Student: The target is nitrogen regulatory protein P-II, with this sequence: MKLITAVIKPQKLDDVKSALRAIGVKGITVSEVSGVGRQGGHVEVYRGAEYPIDLLSKIRFEILAETKDVQPIIDAIVKSAATGQIGDGKIWVTAVEEVVRVRTGERGSAAV

The starting binder is a nanobody, numbered sequentially along its chain: QWQLVESGGGLVQAGGSLRLSCTASGFTVDKLDMGWYRQTAGNEREWVAFIFPKGWTIYADSVKGRFTISRDNAKNTVYLQMNSLKPEDTAVYYCAANRPKSDRSDDFTKYWGQGTPVTVSS

In silico complex, binder last:
């Protein structure tokens, strides 16, 4: 069992949701996140020091998947979220030792 | 009333080609996520290809480079061009559409056609 985490541009939220829905992905968690970045060259300079003054909003997807489904899900996210511009985001995959459905106590793939 | 009608299935030799058609009524094909699933005996339906309202497409790895999904808005039809067919492509092919249950994009209903069988002989 794997956890797929993707951080993408906010304007791509609906496109990514549609792609994941089309390929039958269940159980998607979505959150708003912020990152440290430079606001289009928007820095303040005081006595030679630069002060970054903004955070960038992104959308984070988290998807529990069987190992065989990981690559199709990554491909769907890349296809739906990519613009070719800086800030398109990142996807990473982590191993999950145990998944438990809170309602029923089901474990592993049955919990998803 | 929404309806999806598939056609174009049949028997073909390995290495051959078929084009499946899915004609819609009750909605326009460029307004929803439209695509194809397939089902072999004893298995769940698996997705094959989808085309989205903005025109971009996705394909299952098993069909990339061989299958092409397209649509013709004037005929209200979605196509699946299947080239370089293999015996493992033998399945019943279903046209599918995702319809939102409300204005909220979180909920949807998946609509299915009746299916069109494809047999690829070796």
């Amino acid at each position: 069992m794997k956890l797929i985490t993707a951080v993408i541009k906010p304007q791509k939220l609906d496109d990514v949701k549609s792609a994941l829905r089309a390929i039958g992905v269940k159980g998607i968690t979505v959150s708003e996140v912020s990152g440290v970045g430079r606001q289009g060259g928007h820095v303040e300079v005081y006595r030679g020091a630069e002060y970054p003054i903004d955070l960038l909003s992104k959308i984070r997807f988290e998807i529990l998947a069987e190992t065989k489904d990981v690559q199709p899900i990554i491909d769907a996210i890349v296809k739906s979220a990519a613009t070719g511009q800086i800030g398109d985001g990142k996807i990473w995959v982590t191993a999950v030792e145990e998944v438990v459905r809170v309602r029923t106590g089901e474990r592993g793939s049955a919990a998803v | 009333q929404w309806q999806l009608v598939e056609s174009g299935g049949g028997l073909v030799q390995a290495g051959g080609s078929l084009r499946l058609s899915c004609t819609a009524s009750g909605f326009t094909v460029d307004k929803l996520d439209m695509g194809w699933y397939r089902q072999t005996a004893g298995n769940e339906r698996e997705w094959v290809a989808f085309i989205f309202p903005k025109g971009w497409t996705i394909y299952a790895d098993s069909v990339k480079g061989r299958f092409t999904i397209s649509r013709d808005n004037a005929k209200n039809t979605v196509y699946l061009q299947m080239n370089s067919l293999k015996p493992e492509d033998t399945a019943v092919y279903y046209c599918a559409a995702n319809r939102p249950k409300s204005d909220r994009s979180d909920d949807f209903t998946k609509y299915w056609g009746q299916g069109t069988p494809v047999t690829v002989s070796s």

Tutor: Every structure and every effect on binding here is a model's prediction, with nothing measured.

Student: The first variant is K54→A + N98→L. In the binder's CDR2, K54 rests against target D15 and forms a salt bridge with it, while N98 in CDR3 grazes target R21 and A22. Does this variant lose affinity?

Tutor: Yes, a large loss is predicted, and the starting design remains our template. The variant cannot be placed reliably on the target. Losing the salt bridge is a plausible cause, but this pair does not separate the two mutations.

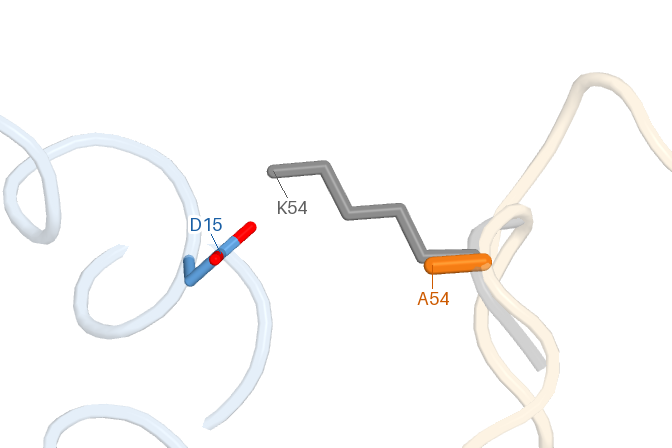
K54→A laid onto the template's pose near target D15, with the old side chain gray, the new one orange and target residues blue. In every panel, a dashed line is a polar contact in that particular model; only those that persist from model to model count as bonds in the text.

Student: Binder F50, in CDR2, sits against target A22. Should F50→L bind worse than the template?

Tutor: Yes, it is expected to bind far worse, and no dependable pose emerges. Alanine offers only a methyl group on this target helix, and a broad ring may cover it better than leucine can.

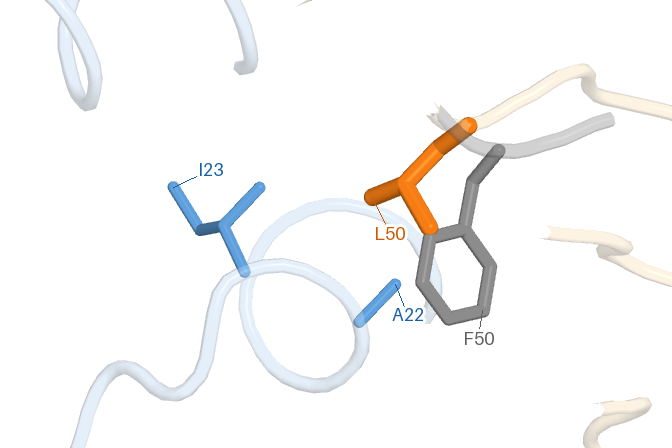
F50→L beside target A22 and I23.

Student: Binder D33, in CDR1, only brushes target S18. What's the effect of D33→N on binding?

Tutor: Negative, and strongly so in the prediction. The binding arrangement becomes uncertain. The mutation removes a charge while keeping nearly the same shape, but so faint a contact does not explain the drop.

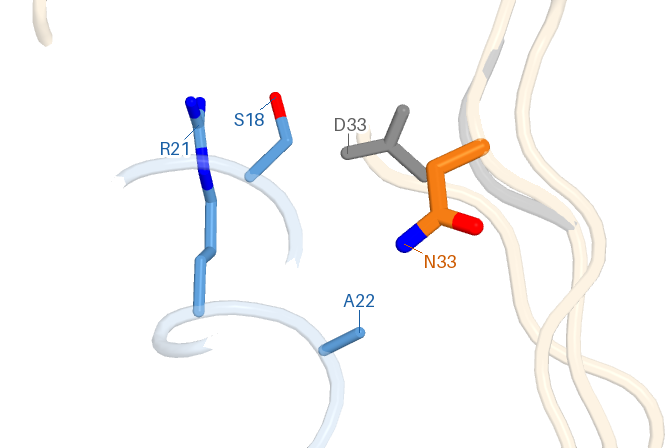
D33→N laid onto the template's pose, with target S18, R21 and A22.

Student: Next is I58→L + N98→L. Binder I58, in CDR2, leans on target K79, and N98 grazes target R21 and A22. Is affinity lost?

Tutor: No, it gains predicted affinity and becomes the template. L58 reaches target A19 and A76 as well as K79, while L98 just skims A22. Leucine's different branching may fit better between the two target helices, though either mutation could supply the gain. Since L98 is acceptable here, suspicion for the first variant falls more on K54→A.

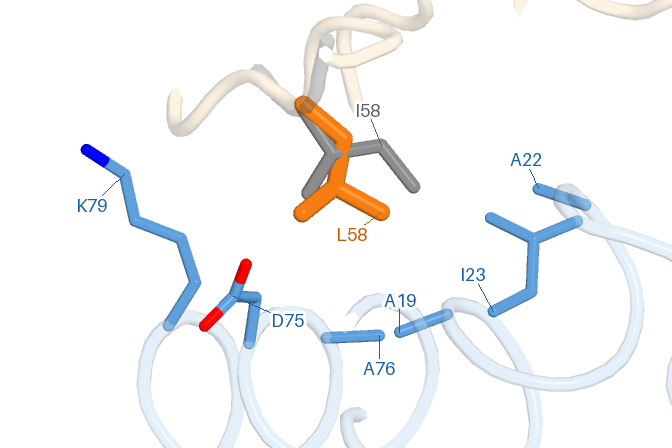
I58→L among target A19, A22, I23, D75, A76 and K79.

Student: What about F50→L + S105→P? Binder F50 covers target A22, and S105 in CDR3 has no lasting contact. Should this bind worse than the new template?

Tutor: Yes, the prediction is worse. L50 meets target A22 and I23, and P105 makes no stable contact. Binder L58 picks up target D75 but leaves A19, and binder F52 loses target S18. The smaller residue at 50 may disturb its neighbours' packing, although proline could also be restricting CDR3.

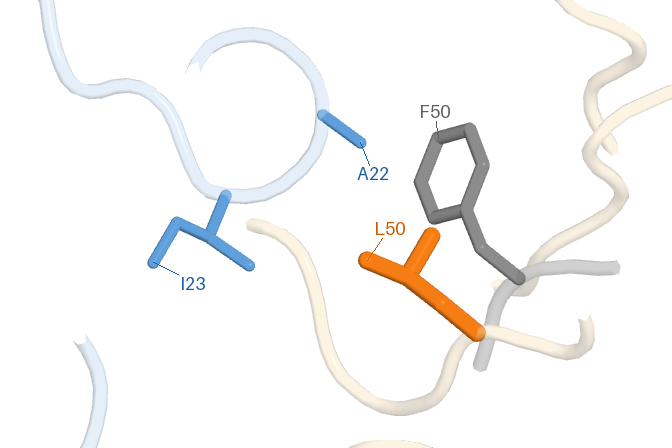
F50→L with target A22 and I23.

Student: In T57→I + F108→Y, binder T57 in CDR2 starts out just skimming target K79, and F108 in CDR3 lies against target R21. What's the effect?

Tutor: Neutral, as modelled, so the template is unchanged. I57 still only skims K79, and Y108 still lies against R21. Neither the extra hydrophobicity at 57 nor the hydroxyl at 108 seems to find a new partner.

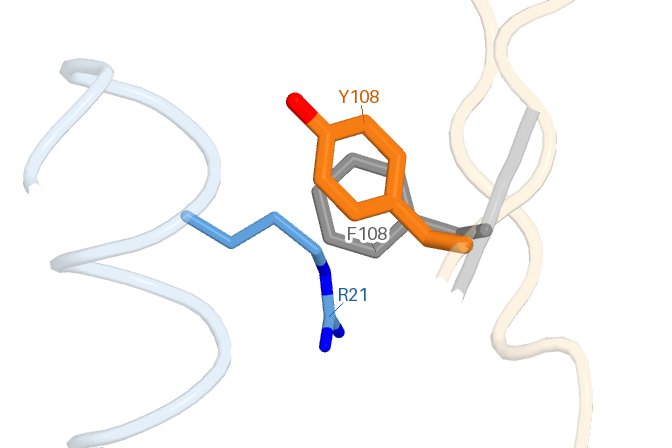
F108→Y next to target R21.

Student: F52→V + W56→Q changes two CDR2 aromatics. F52 covers target S18, A19 and A22, and W56 spans target A19, K79 and S80. Does the variant lose affinity?

Tutor: Yes, computed affinity falls sharply, and there is no trustworthy pose to inspect. The rings probably provide a broad nonpolar cover over the helices that small valine and polar glutamine cannot match. How much each mutation costs is unresolved here.

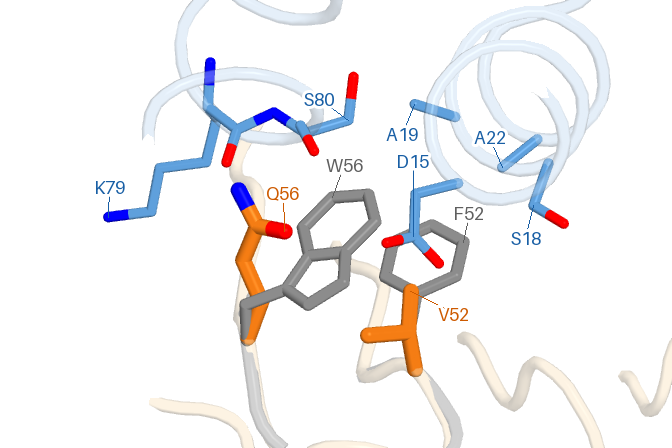
F52→V + W56→Q laid onto the template's pose, with target D15, S18, A19, A22, K79 and S80.

Student: F108→V replaces the binder ring that lies against target R21. Should we expect weaker binding than the template's?

Tutor: No, it is predicted to bind better, and it becomes the template. V108 keeps the contact with R21. The backbones of binder D103 and S105 now hydrogen-bond to target K17 and R21 respectively, and binder D106 bonds to the backbone of target G27. Framework Y37 gives up its hydrogen bond to the backbone of target A22. A compact side chain may let CDR3 settle closer than either ring allows.

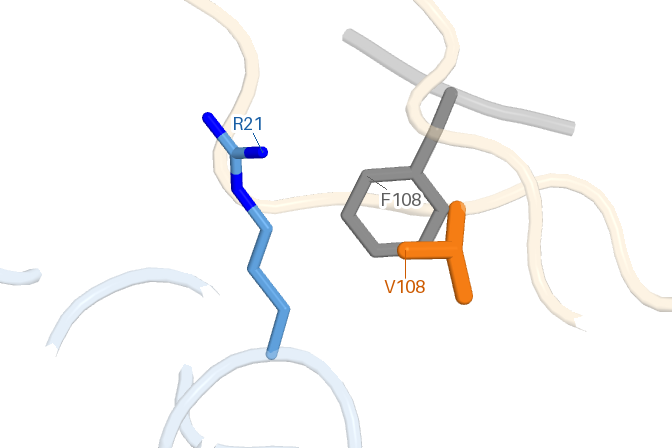
F108→V next to target R21.

Student: On this template, binder F50 touches both A22 and I23 of the target. What does F50→L do to binding here?

Tutor: Negative, by prediction, so F50 stays. L50 touches only A22, and binder F52 again loses target S18. New hydrogen bonds, from binder D33 to target S18 and from the binder's T57 backbone to target K79, apparently do not compensate. Leucine trails on three different templates, suggesting that this spot needs the ring's breadth.

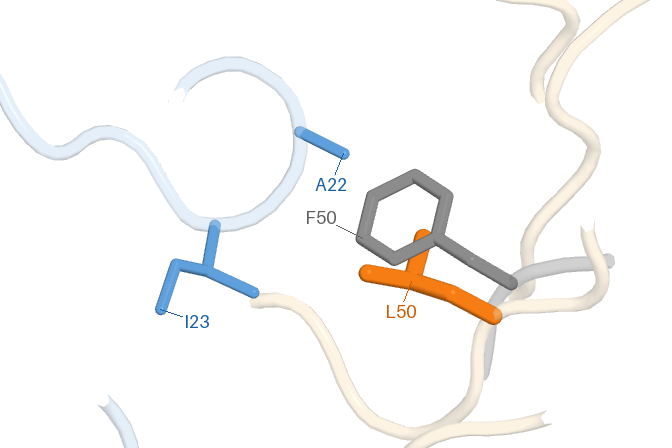
F50→L alongside target A22 and I23.

Student: Binder W56 currently lies across target D15, A19, K79 and S80. Does W56→F lose affinity?

Tutor: No, modelled affinity rises, and this is the new template. F56 touches the same residues, although the hydrogen bond from the binder's D103 backbone to target K17 disappears. A single ring seems sufficient to cover the patch, but the contacts do not show why it does better.

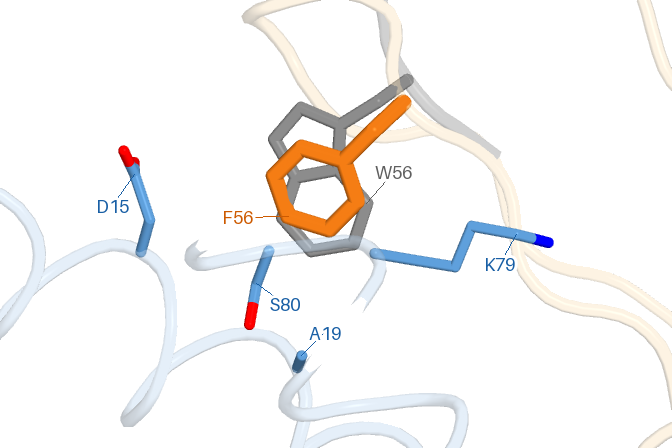
W56→F against target D15, A19, K79 and S80.

Student: Now T57→L + P100→D. Binder T57 brushes target K79, and P100 in CDR3 rests on target R21. In deciding what to keep, should we expect this to bind worse?

Tutor: Yes, far worse in the prediction, even though D100 forms a salt bridge with R21. L57 still only brushes K79, and binder F50 loses target I23. Proline may hold the loop in a useful shape, or the bridge may not repay the cost of stripping water from aspartate. The mutation at 57 could also contribute.

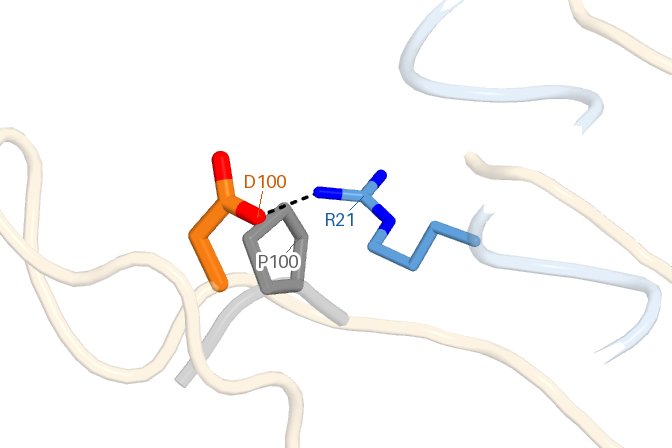
P100→D beside target R21.

Student: F52→Y adds a hydroxyl to the binder ring covering target S18, A19 and A22. What's the effect?

Tutor: Negative, with a large predicted loss and no settled pose. The ring probably fits closely against these small residues, leaving neither room nor a hydrogen-bond partner for the hydroxyl.

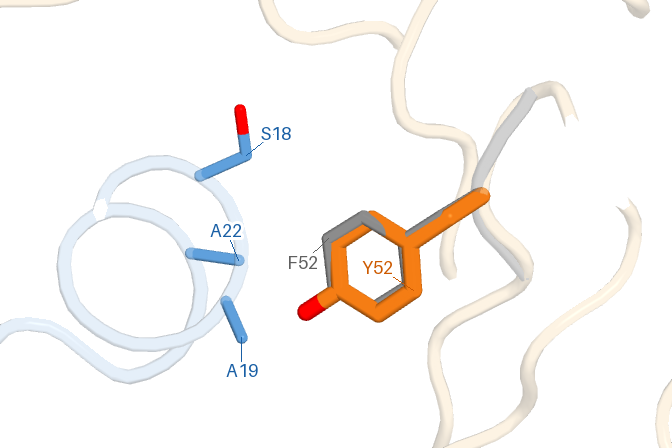
F52→Y laid onto the template's pose, with target S18, A19 and A22.

Student: Consider K31→R + K54→G. Binder K31, in CDR1, has no persistent contact, while K54 lies against target D15 and pairs with its charge. Does affinity drop?

Tutor: Yes, it is predicted to drop steeply, and the binder's placement is uncertain. Both variants that remove K54 fare badly, which points toward the salt bridge, but neither changes it alone. Glycine might also loosen CDR2.

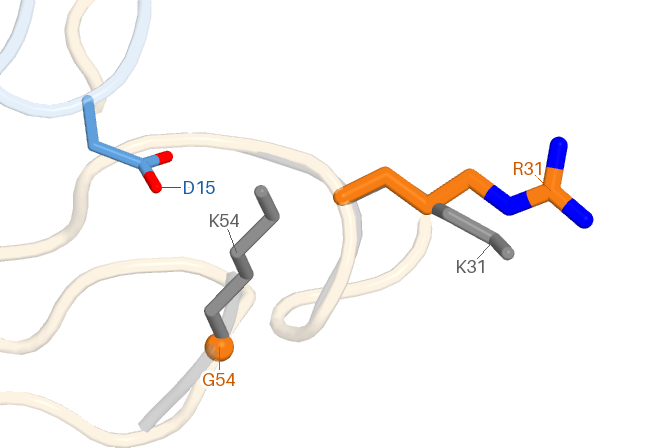
K31→R + K54→G laid onto the template's pose, with target D15.

Student: D103→R + S105→Y is all within CDR3. D103 now has no steady partner, and S105 grazes target R21. Should this bind worse than the template?

Tutor: No, it is expected to bind better, and both mutations enter the template. Y105 nestles against target K17, L20, R21, V25 and I28. It hydrogen-bonds to the backbones of R21 and V25, and its own backbone bonds to R21. R103 merely brushes target K17. Some packing goes: binder F50 leaves target I23, F56 leaves target D15, and P100 leaves target R21. Tyrosine looks like the main contributor, offering a ring to nonpolar side chains and a hydroxyl to backbone, but no variant isolates it.

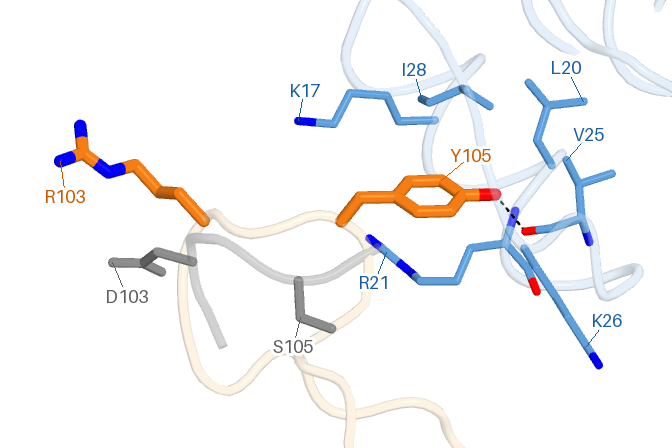
D103→R + S105→Y with target K17, L20, R21, V25, K26 and I28.

Student: Binder F56 now covers target A19, K79 and S80. How does F56→Q affect binding?

Tutor: Negatively, and the computed loss is large. Q56 makes only glancing contact with K79 and S80 and none with A19. With tryptophan workable and phenylalanine better, this patch seems to favor a flat nonpolar face against the alanine and the lysine's carbon chain.

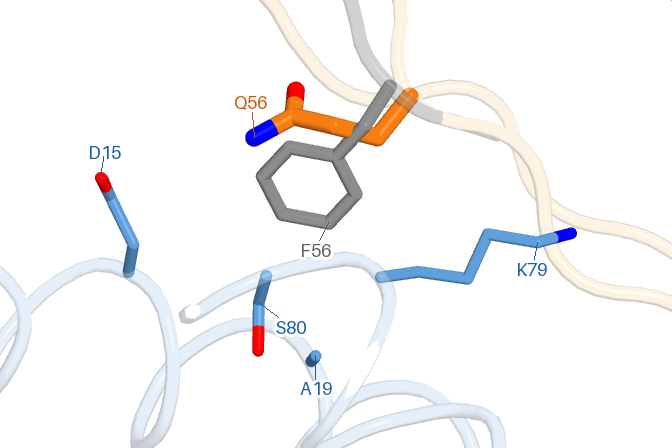
F56→Q near target D15, A19, K79 and S80.

Student: In D33→L + L98→Y, binder D33 starts out lightly touching target S18 and R21, and L98 now sits against target A22. Does this variant lose affinity?

Tutor: Yes, predicted affinity is much lower, with no reliable pose. Tyrosine may be too bulky beside A22, or the binder may need its aspartate, as D33→N suggests. The pair cannot distinguish these explanations.

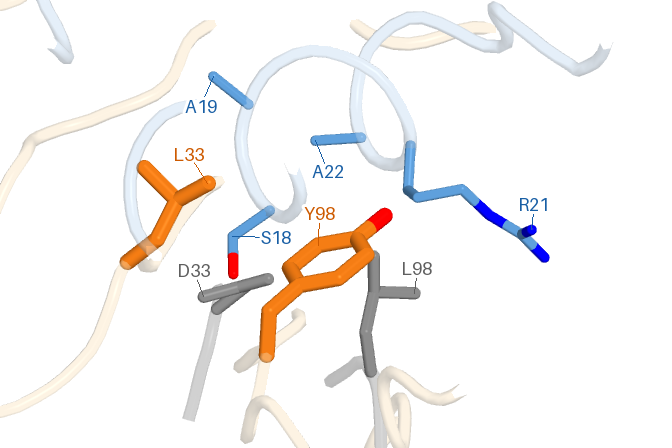
D33→L + L98→Y laid onto the template's pose, with target S18, A19, R21 and A22.

Student: And F52→S + V108→L? Binder F52 covers target S18, A19 and A22, and V108 rests on target R21. Should it bind worse than the template?

Tutor: Yes, it is modelled as far worse. S52 has no lasting hold on the target, while L108 still meets R21. Binder L58 also loses target A19, and the backbone of binder Y105 loses its bond to target R21. The missing ring is the likelier cause, given the other variants at 52, though leucine at 108 may add to it.

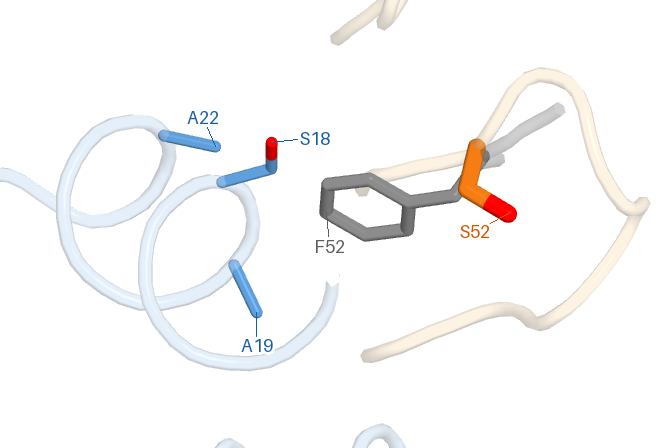
F52→S near target S18, A19 and A22.

Student: Which design comes out best overall?

Tutor: The current template, carrying W56→F + I58→L + N98→L + D103→R + S105→Y + F108→V. It is predicted to bind far better than the start, and its interface is modelled with confidence. Its sequence is: QWQLVESGGGLVQAGGSLRLSCTASGFTVDKLDMGWYRQTAGNEREWVAFIFPKGFTLYADSVKGRFTISRDNAKNTVYLQMNSLKPEDTAVYYCAALRPKSRRYDDVTKYWGQGTPVTVSS

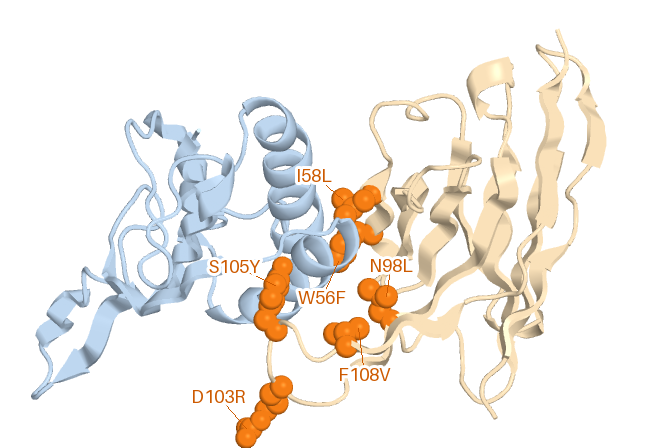
The whole final complex, with the target pale blue, the binder pale orange and side chains that differ from the start as orange spheres.

Student: So what does this target want from a binder?

Tutor: The predictions favor a close-fitting nonpolar cover over two target helices, around A19, A22, I23, A76 and K79. On the binder, that means phenylalanines at 50, 52 and 56, supported by framework W47 and leucines at 58 and 98. Alongside them, binder K54 and K64 form salt bridges with target D15 and D75, although K54 also sits near the like charge of target K12. In CDR3, they favor compact valine at 108 and, apparently, tyrosine at 105, reaching toward target L20, V25 and I28 while bonding to backbone.

They argue against shrinking binder F50, shrinking F52 or adding a hydroxyl to it, putting glutamine at 56, and replacing D33, despite its faint contacts. Binder K54 and P100 also look worth keeping, though that evidence comes only from paired mutations. A new salt bridge or hydrogen bond does not assure better predicted binding, especially when nonpolar packing is lost along the way.